Nanobody design against a bacterial antibiotic biosynthesis monooxygenase

The starting design was a 120-residue nanobody that sat against a helical stretch of a bacterial antibiotic biosynthesis monooxygenase, with its CDR3 loop reaching toward the strands beside it. All structures and binding effects described here came from computational prediction, and none was measured in a laboratory.

Target sequence: MFVIAGTIAVDPSKRAQAVEPAAEMMRETRKEPGNLDYAFSLDMGEPGTIRVFEQWESQEALDLHFASPHMARFRETLGELGITGMNMQRYEIESVGPLF

Starting nanobody: QVQLQESGGGLVQAGGSLRLSCAASGSTFRISLMGWYRQAPGKEREFVAGITSRGSAGYADSVKGRFTISRDNDTVYLQMNSLKPEDTAVYYCAAESERDGYYFLGPDYWGQGTQVTVSS

The two are predicted to dock like this:
Amino acid sequence: MFVIAGTIAVDPSKRAQAVEPAAEMMRETRKEPGNLDYAFSLDMGEPGTIRVFEQWESQEALDLHFASPHMARFRETLGELGITGMNMQRYEIESVGPLF
Amino acid sequence: QVQLQESGGGLVQAGGSLRLSCAASGSTFRISLMGWYRQAPGKEREFVAGITSRGSAGYADSVKGRFTISRDNDTVYLQMNSLKPEDTAVYYCAAESERDGYYFLGPDYWGQGTQVTVSS
């Protein structure tokens, strides 16, 4: 089990154009058997920053995600919008539980 | 850099089969994802199938169950069965290197394409 989290930067003036494509990507990804969580969120304090949070059961599940048709469509959409930055990191998870 | 060479396209009657091949050469980087896209005249290029270096494969809904992608190192194959006239397109091999395609960026390398024509 692991988490992928980071940011995608777009021109702030094009942020609204990303909303529906990101929503479609979330809907399709959440149907994948090995996906535990998948979220794109607009950063409240940084215009043009989209925060990404993903939780996956296994590397095999993530590999299937990378080969998926909805990933291919989303990548094409992001290419058309023009990404100005991207920073994605993988977090290996020892445990998940209540905060306290 | 990486060069991609497709082969195996051609003319086939509906219900028939073709096998496409794509060989990658010239790269010093590991290729993490290889796949096939297609473009029919007057339409946008669309994803067909992809396969990771670990062998996980994904397919567009329109070809699932009819097409099979496989990979032997830096060569990828697309077995295309039960072909339909709507499968007529130029098929492009595409590849993504581990370093450059880790995030939401599209394929880094593209082949020149091979024509597949399915007659009714």
């Amino acid at each position: 089990m692991f988490v992928i989290a980071g940011t995608i930067a777009v021109d702030p003036s094009k942020r609204a154009q990303a909303v529906e494509p990101a929503a479609e990507m979330m809907r399709e990804t959440r149907k994948e058997p090995g996906n535990l969580d998948y979220a794109f969120s607009l950063d409240m304090g940084e215009p043009g920053t989209i925060r990404v949070f993903e939780q996956w059961e296994s590397q095999e599940a993530l590999d299937l995600h990378f080969a998926s048709p909805h990933m291919a469509r989303f990548r094409e959409t992001l290419g058309e919008l023009g990404i100005t930055g991207m920073n994605m990191q993988r977090y290996e998870i020892e445990s998940v539980g209540p905060l306290f | 850099q990486v060069q991609l060479q497709e082969s195996g396209g051609g003319l086939v009657q509906a219900g028939g089969s073709l096998r496409l091949s794509c060989a990658a050469s010239g790269s010093t980087f590991r290729i993490s994802l290889m796949g096939w896209y297609r473009q029919a005249p007057g339409k946008e290029r669309e994803f067909v199938a992809g396969i990771t270096s670990r062998g996980s494969a994904g397919y567009a809904d329109s070809v699932k169950g009819r097409f099979t992608i496989s990979r032997d190192n830096d060569t990828v194959y697309l077995q295309m069965n039960s072909l339909k006239p709507e499968d007529t397109a130029v098929y492009y091999c595409a590849a993504e290197s581990e370093r450059d395609g880790y995030y939401f960026l599209g394929p880094d390398y593209w082949g020149q394409g091979t024509q597949v024509t399915v007659s009714s």

Residues are numbered sequentially along each chain, without an antibody numbering scheme. In CDR3, Phe104 lay in a hydrophobic pocket formed by target Ile8, Phe40, Val52, Met71, Phe74, Leu78, Met86 and Met88. Its neighbours Tyr103 and Leu105 made backbone hydrogen bonds to target Arg75, which also formed a salt bridge with binder Glu96. In CDR2, Thr52, Arg54 and Ser56 gathered around target Asp63. CDR1 Leu33 rested on target Ala67, and framework Phe47 covered target Ser68, Pro69 and Ala72. This design was the first baseline, the running best on which each trial was built.

Trial 1. Y103S replaced a CDR3 tyrosine that lay against target Met88 and hydrogen-bonded through its backbone to Arg75. Predicted affinity decreased. Serine kept the backbone bond but lost Met88, suggesting that the ring contributed useful packing of its own.

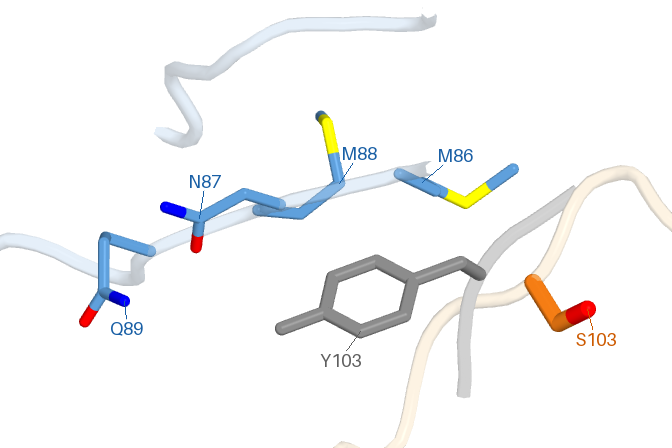
Y103S is shown near target Met86, Asn87, Met88 and Gln89, with the old side chain gray, the new one orange and target residues blue. Only one of the repeated predictions is pictured each time, with dashes for its possible hydrogen bonds; the text goes by what most predictions agree on, which may be fewer bonds.

Trial 2. G58E put a charged side chain on a CDR2 glycine that only grazed target Ala67. The variant was predicted to bind far more weakly, and it could not be placed reliably on the target. There may have been too little room for glutamate so close to the helix.

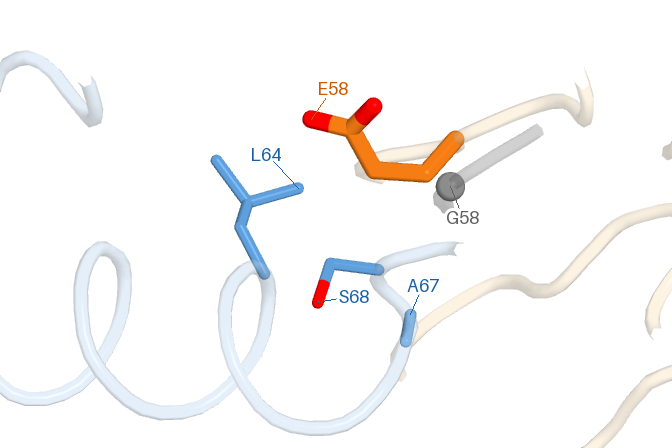
G58E is shown with target Leu64, Ala67 and Ser68.

Trial 3. G106S altered a CDR3 glycine in marginal contact with target Arg75. Predicted affinity fell sharply, and no dependable pose emerged. Serine may have disturbed the shape of this particular loop, but the glycine's slight contact did not explain so large a loss.

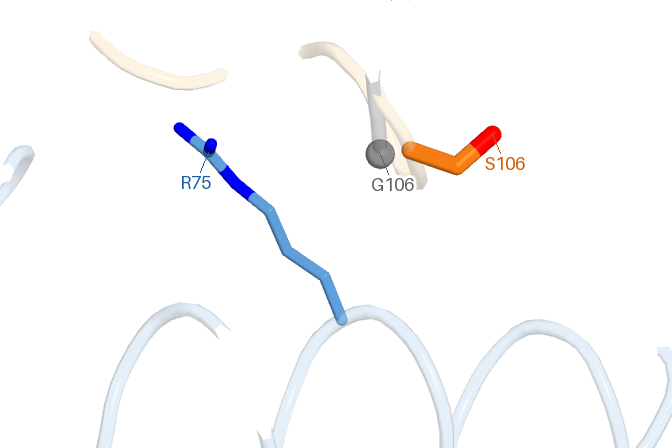
G106S is shown beside target Arg75.

Trial 4. R54K and Y103L were made together. Binder Arg54 had packed against target Gln59 and Asp63, forming a salt bridge with the latter, while Tyr103 had met Met88 and Arg75. The pair was predicted to bind much more weakly, with its placement uncertain. Lysine kept the charge without arginine's broad hydrogen-bonding group, and leucine lacked the aromatic ring, so either edit could have been responsible.

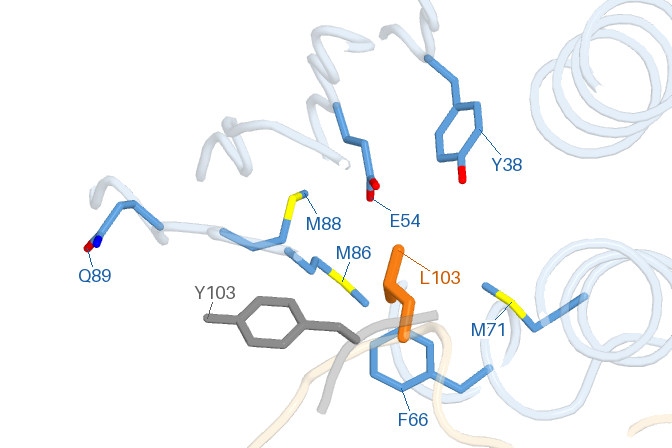
Y103L is shown among target Tyr38, Glu54, Phe66, Met71, Met86, Met88 and Gln89.

Trial 5. Y59I changed a CDR2 tyrosine that brushed target Ala67 and Pro69, and F104W enlarged the residue in the hydrophobic pocket. Predicted affinity decreased. Ile59 grazed only Pro69, Trp104 lost target Val52 and Met88, and binder Leu105 lost its backbone bond to Arg75. The larger ring may have seated differently and shifted the loop, though the two edits were not separated.

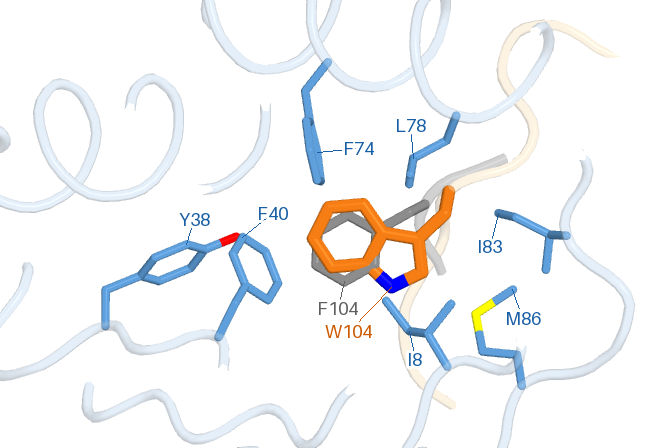
F104W is shown with target Ile8, Tyr38, Phe40, Phe74, Leu78, Ile83 and Met86.

Trial 6. S56D replaced a CDR2 serine nestled against target Asp63 and Leu64. The result was a large decrease in predicted affinity and no trustworthy pose. A carboxylate here would have faced Asp63, with target Glu60 nearby, making charge repulsion a likely cause.

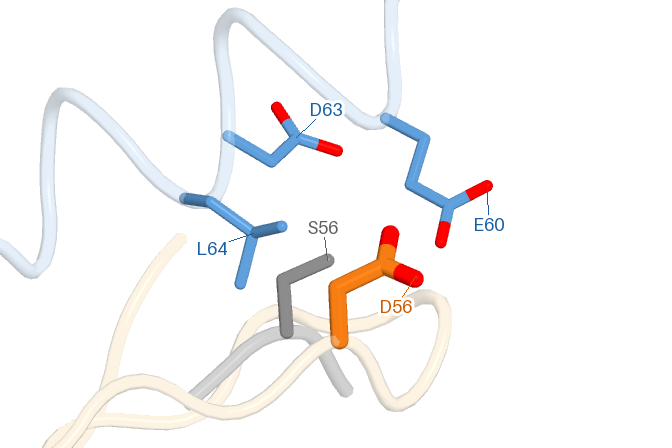
S56D is shown with target Glu60, Asp63 and Leu64.

Trial 7. L33I reshaped the CDR1 side chain resting on target Ala67, while F104L removed the aromatic ring from the pocket. This variant was predicted to bind far more weakly and found no settled position. Leucine probably underfilled the pocket, although isoleucine's branching near the backbone could also have hurt.

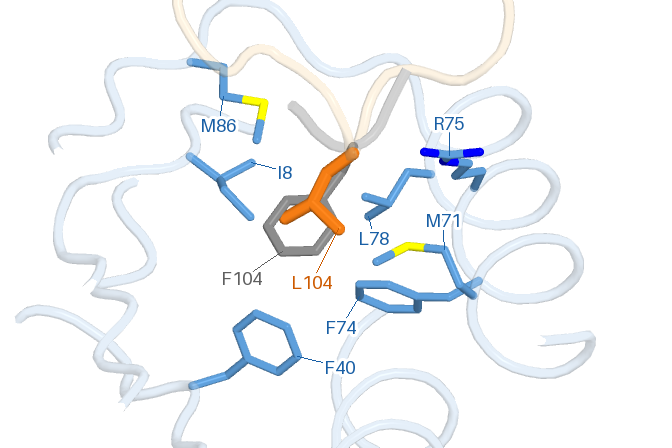
F104L is shown with target Ile8, Phe40, Met71, Phe74, Arg75, Leu78 and Met86.

Trial 8. S56D and F104L were combined, changing both the serine beside target Asp63 and Leu64 and the phenylalanine in the pocket. Predicted affinity dropped steeply, and the pose was unreliable. Because S56D had done this alone, the trial said little about leucine.

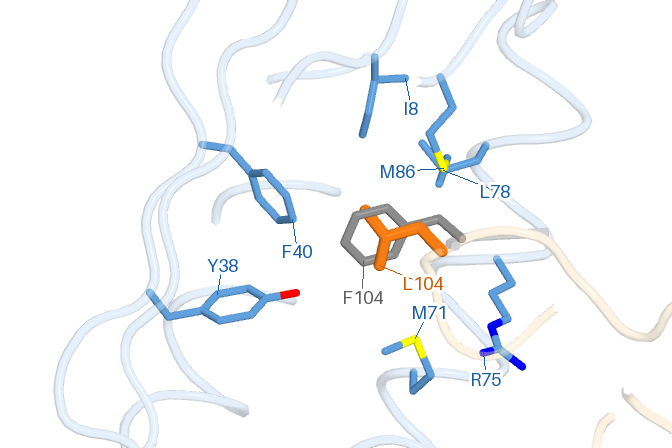
F104L is shown with target Ile8, Tyr38, Phe40, Met71, Arg75, Leu78 and Met86.

Trial 9. Y59F removed the hydroxyl from the tyrosine that skimmed target Ala67 and Pro69. Predicted affinity was essentially unchanged, and the baseline stayed. Phenylalanine retained only a faint contact with Pro69, so the hydroxyl appeared dispensable.

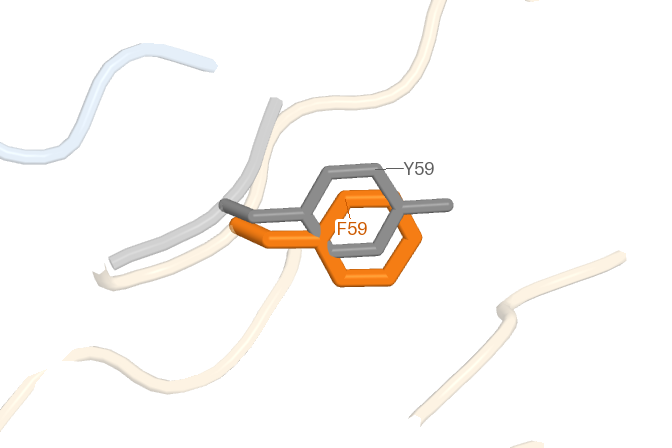
Y59F is shown with no target residue close enough to be drawn.

Trial 10. L33N made the residue on target Ala67 polar, and G101N added a side chain at a CDR3 position with no consistent target contact. The variant was predicted to bind more weakly, and its pose was uncertain. Losing the hydrophobic contact or restricting the loop could each have accounted for this.

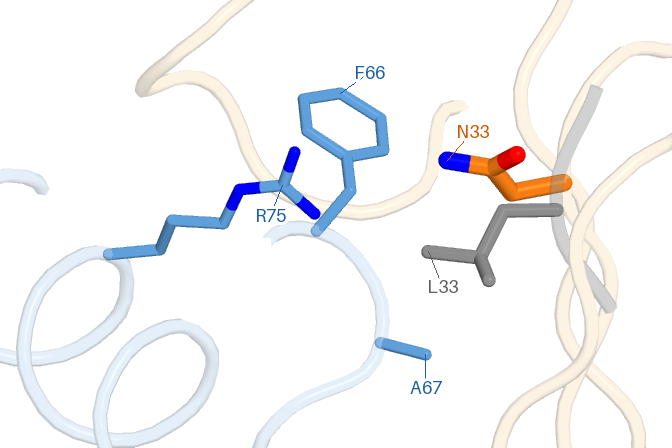
L33N is shown with target Phe66, Ala67 and Arg75.

Trial 11. L33Y put an aromatic ring in place of the leucine on target Ala67. Predicted affinity decreased. Tyrosine packed against target Phe66 instead, which suggested that leucine's fit over Ala67 was worth more than the substitute contact.

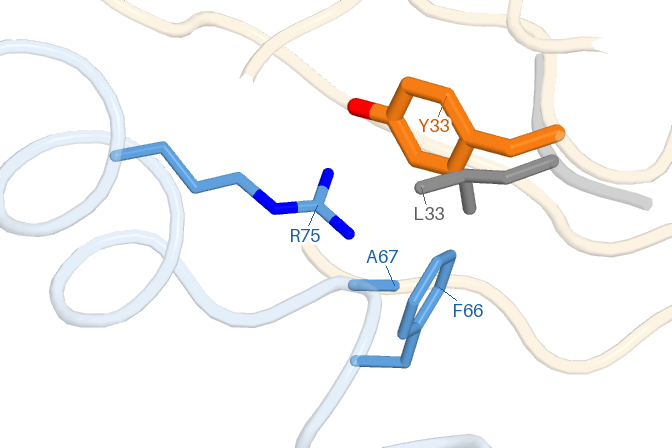
L33Y is shown with target Phe66, Ala67 and Arg75.

Trial 12. R54Q neutralized the arginine that met target Gln59 and Asp63, and G106Y replaced the glycine at the edge of target Arg75. Much weaker binding was predicted, with no credible placement. Glutamine could not form the salt bridge, but a change at position 106 had already been costly alone, so the cause remained ambiguous.

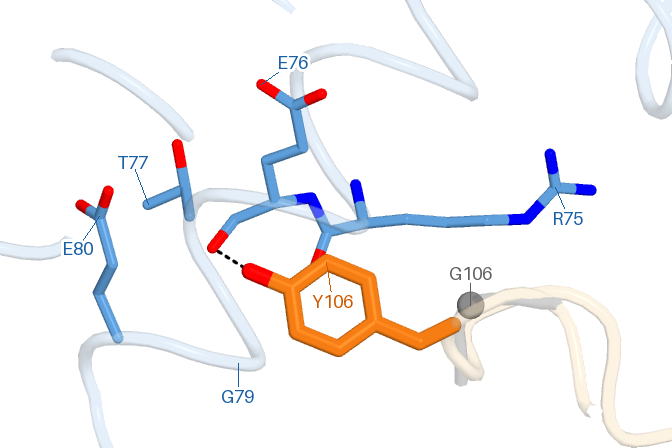
G106Y is shown with target Arg75, Glu76, Thr77, Gly79 and Glu80.

Trial 13. S56A removed the hydroxyl beside target Asp63 and Leu64, and E96K reversed the charge of the glutamate paired with target Arg75. Predicted affinity increased, and both edits entered the baseline. Ala56 kept the same contacts, while Lys96 only grazed Arg75. A small nonpolar group may have suited Leu64, and lysine may have suited the target's overall negative charge. Neither edit was isolated, and the contacts did not explain a gain that came with the loss of a salt bridge.

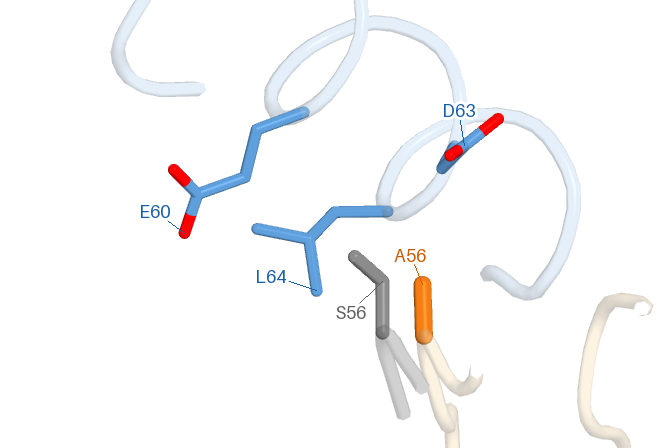
S56A is shown with target Glu60, Asp63 and Leu64.

Trial 14. Y102S shortened a CDR3 residue that made only glancing contact with target Met86. The variant was predicted to bind more tightly and became the baseline. Serine still only brushed Met86, but binder Tyr103 now packed against target Glu54. Removing one ring may have let the neighbouring one settle closer to the strands.

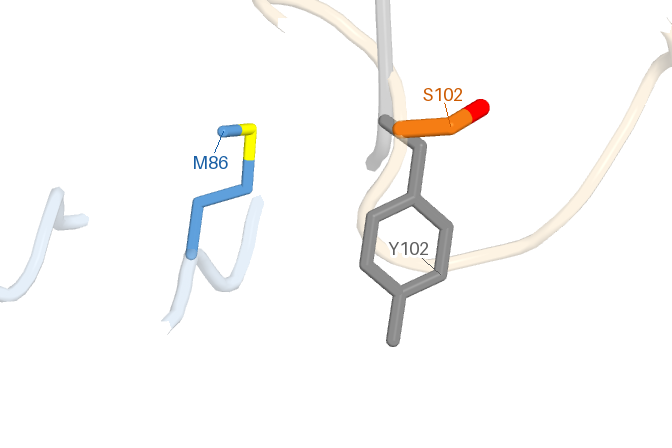
Y102S is shown beside target Met86.

Trial 15. L105F enlarged the CDR3 leucine on target Met86, and G106M replaced the glycine skirting target Arg75. Predicted affinity held about level, so neither edit was kept. Phe105 stayed on Met86, Met106 lay against target Arg75 and Glu76, and Tyr103 gained a hydrogen bond to target His65. The added contacts brought no net benefit, but they showed that position 106 could accept a side chain in this altered loop.

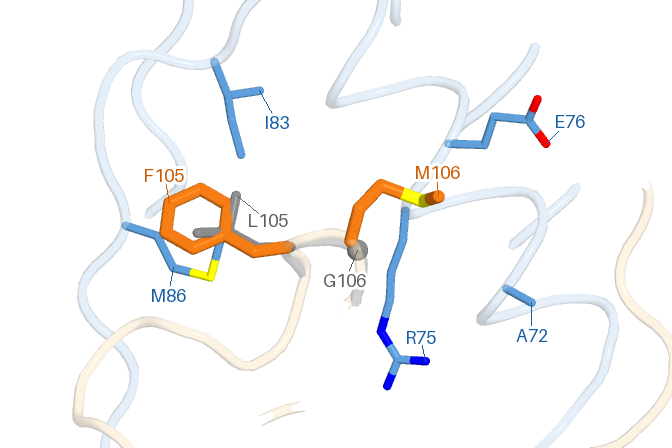
L105F and G106M are shown with target Ala72, Arg75, Glu76, Ile83 and Met86.

Trial 16. R99L replaced a CDR3 arginine that had no stable contact with the target. There was no appreciable change in predicted affinity, and the baseline was retained. Leucine reached target Phe66, a contact perhaps too peripheral to matter.

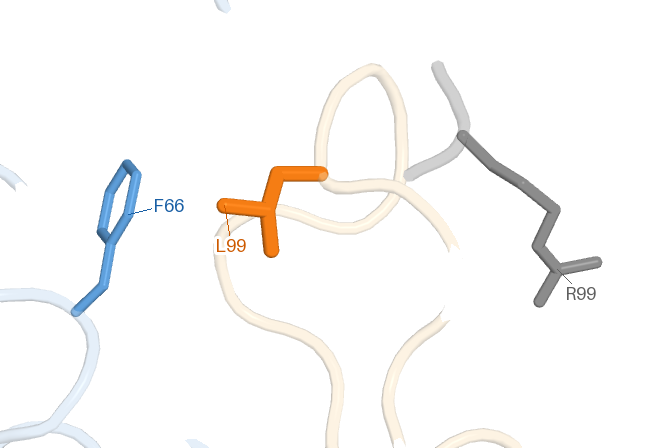
R99L is shown near target Phe66, with the old binder laid onto the new pose.

Trial 17. A56W placed a bulky ring where alanine met target Asp63 and Leu64, and F104D put a charge in place of the pocket's phenylalanine. Predicted affinity decreased greatly, leaving no reliable pose. Burying a carboxylate among hydrophobic residues was probably costly, and tryptophan may also have crowded the helix.

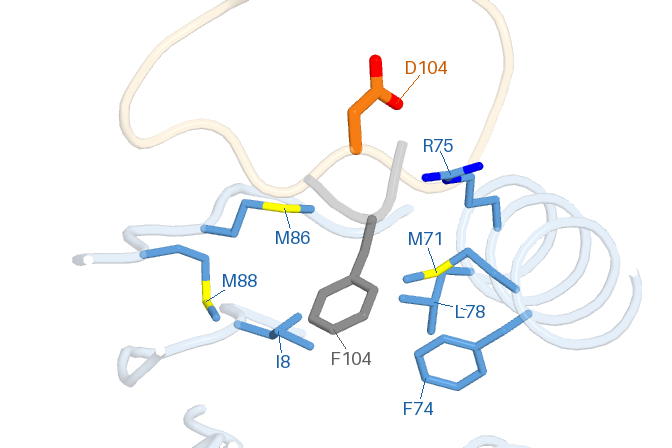
F104D is shown with target Ile8, Met71, Phe74, Arg75, Leu78, Met86 and Met88, with the variant laid onto the earlier design's pose.

The best design came from trial 14 and carried S56A, E96K and Y102S. It was predicted to bind far more tightly than the start, although its modelled interface was only moderately confident.

Final nanobody: QVQLQESGGGLVQAGGSLRLSCAASGSTFRISLMGWYRQAPGKEREFVAGITSRGAAGYADSVKGRFTISRDNDTVYLQMNSLKPEDTAVYYCAAKSERDGSYFLGPDYWGQGTQVTVSS

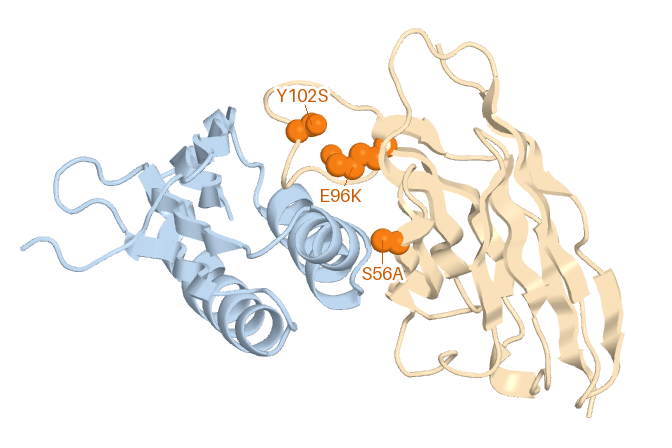
The final complex is shown with the target pale blue, the binder pale orange and the side chains that differ from the start as orange spheres.

In the final model, Phe104 kept all its pocket contacts, and Tyr103 hydrogen-bonded to target Glu54 while also packing against Phe66, Met71 and Met88. The original backbone bonds to Arg75 were gone. Two like-charge pairings remained unresolved: binder Lys96 against target Arg75, and framework Glu44 near target Glu80.

Overall, the predictions favored a binder with phenylalanine at 104 to fill the hydrophobic pocket, tyrosine at 103 beside it, a small residue at 102 and a hydrophobic one at 105 on target Met86. Along the helices, they favored Arg54 paired with target Asp63, a small uncharged residue at 56, and Leu33 over target Ala67, with Phe47 and Thr52 as untested supports. The case for Phe104 and Arg54 rested on their contacts and on paired edits, since neither was changed alone. Lysine at 96 was favored in combination with Ala56, so the salt bridge to Arg75 appeared optional. The predictions argued against acidic residues at 56 or 58, against resizing or charging the pocket residue, and against serine at 106 in the original loop.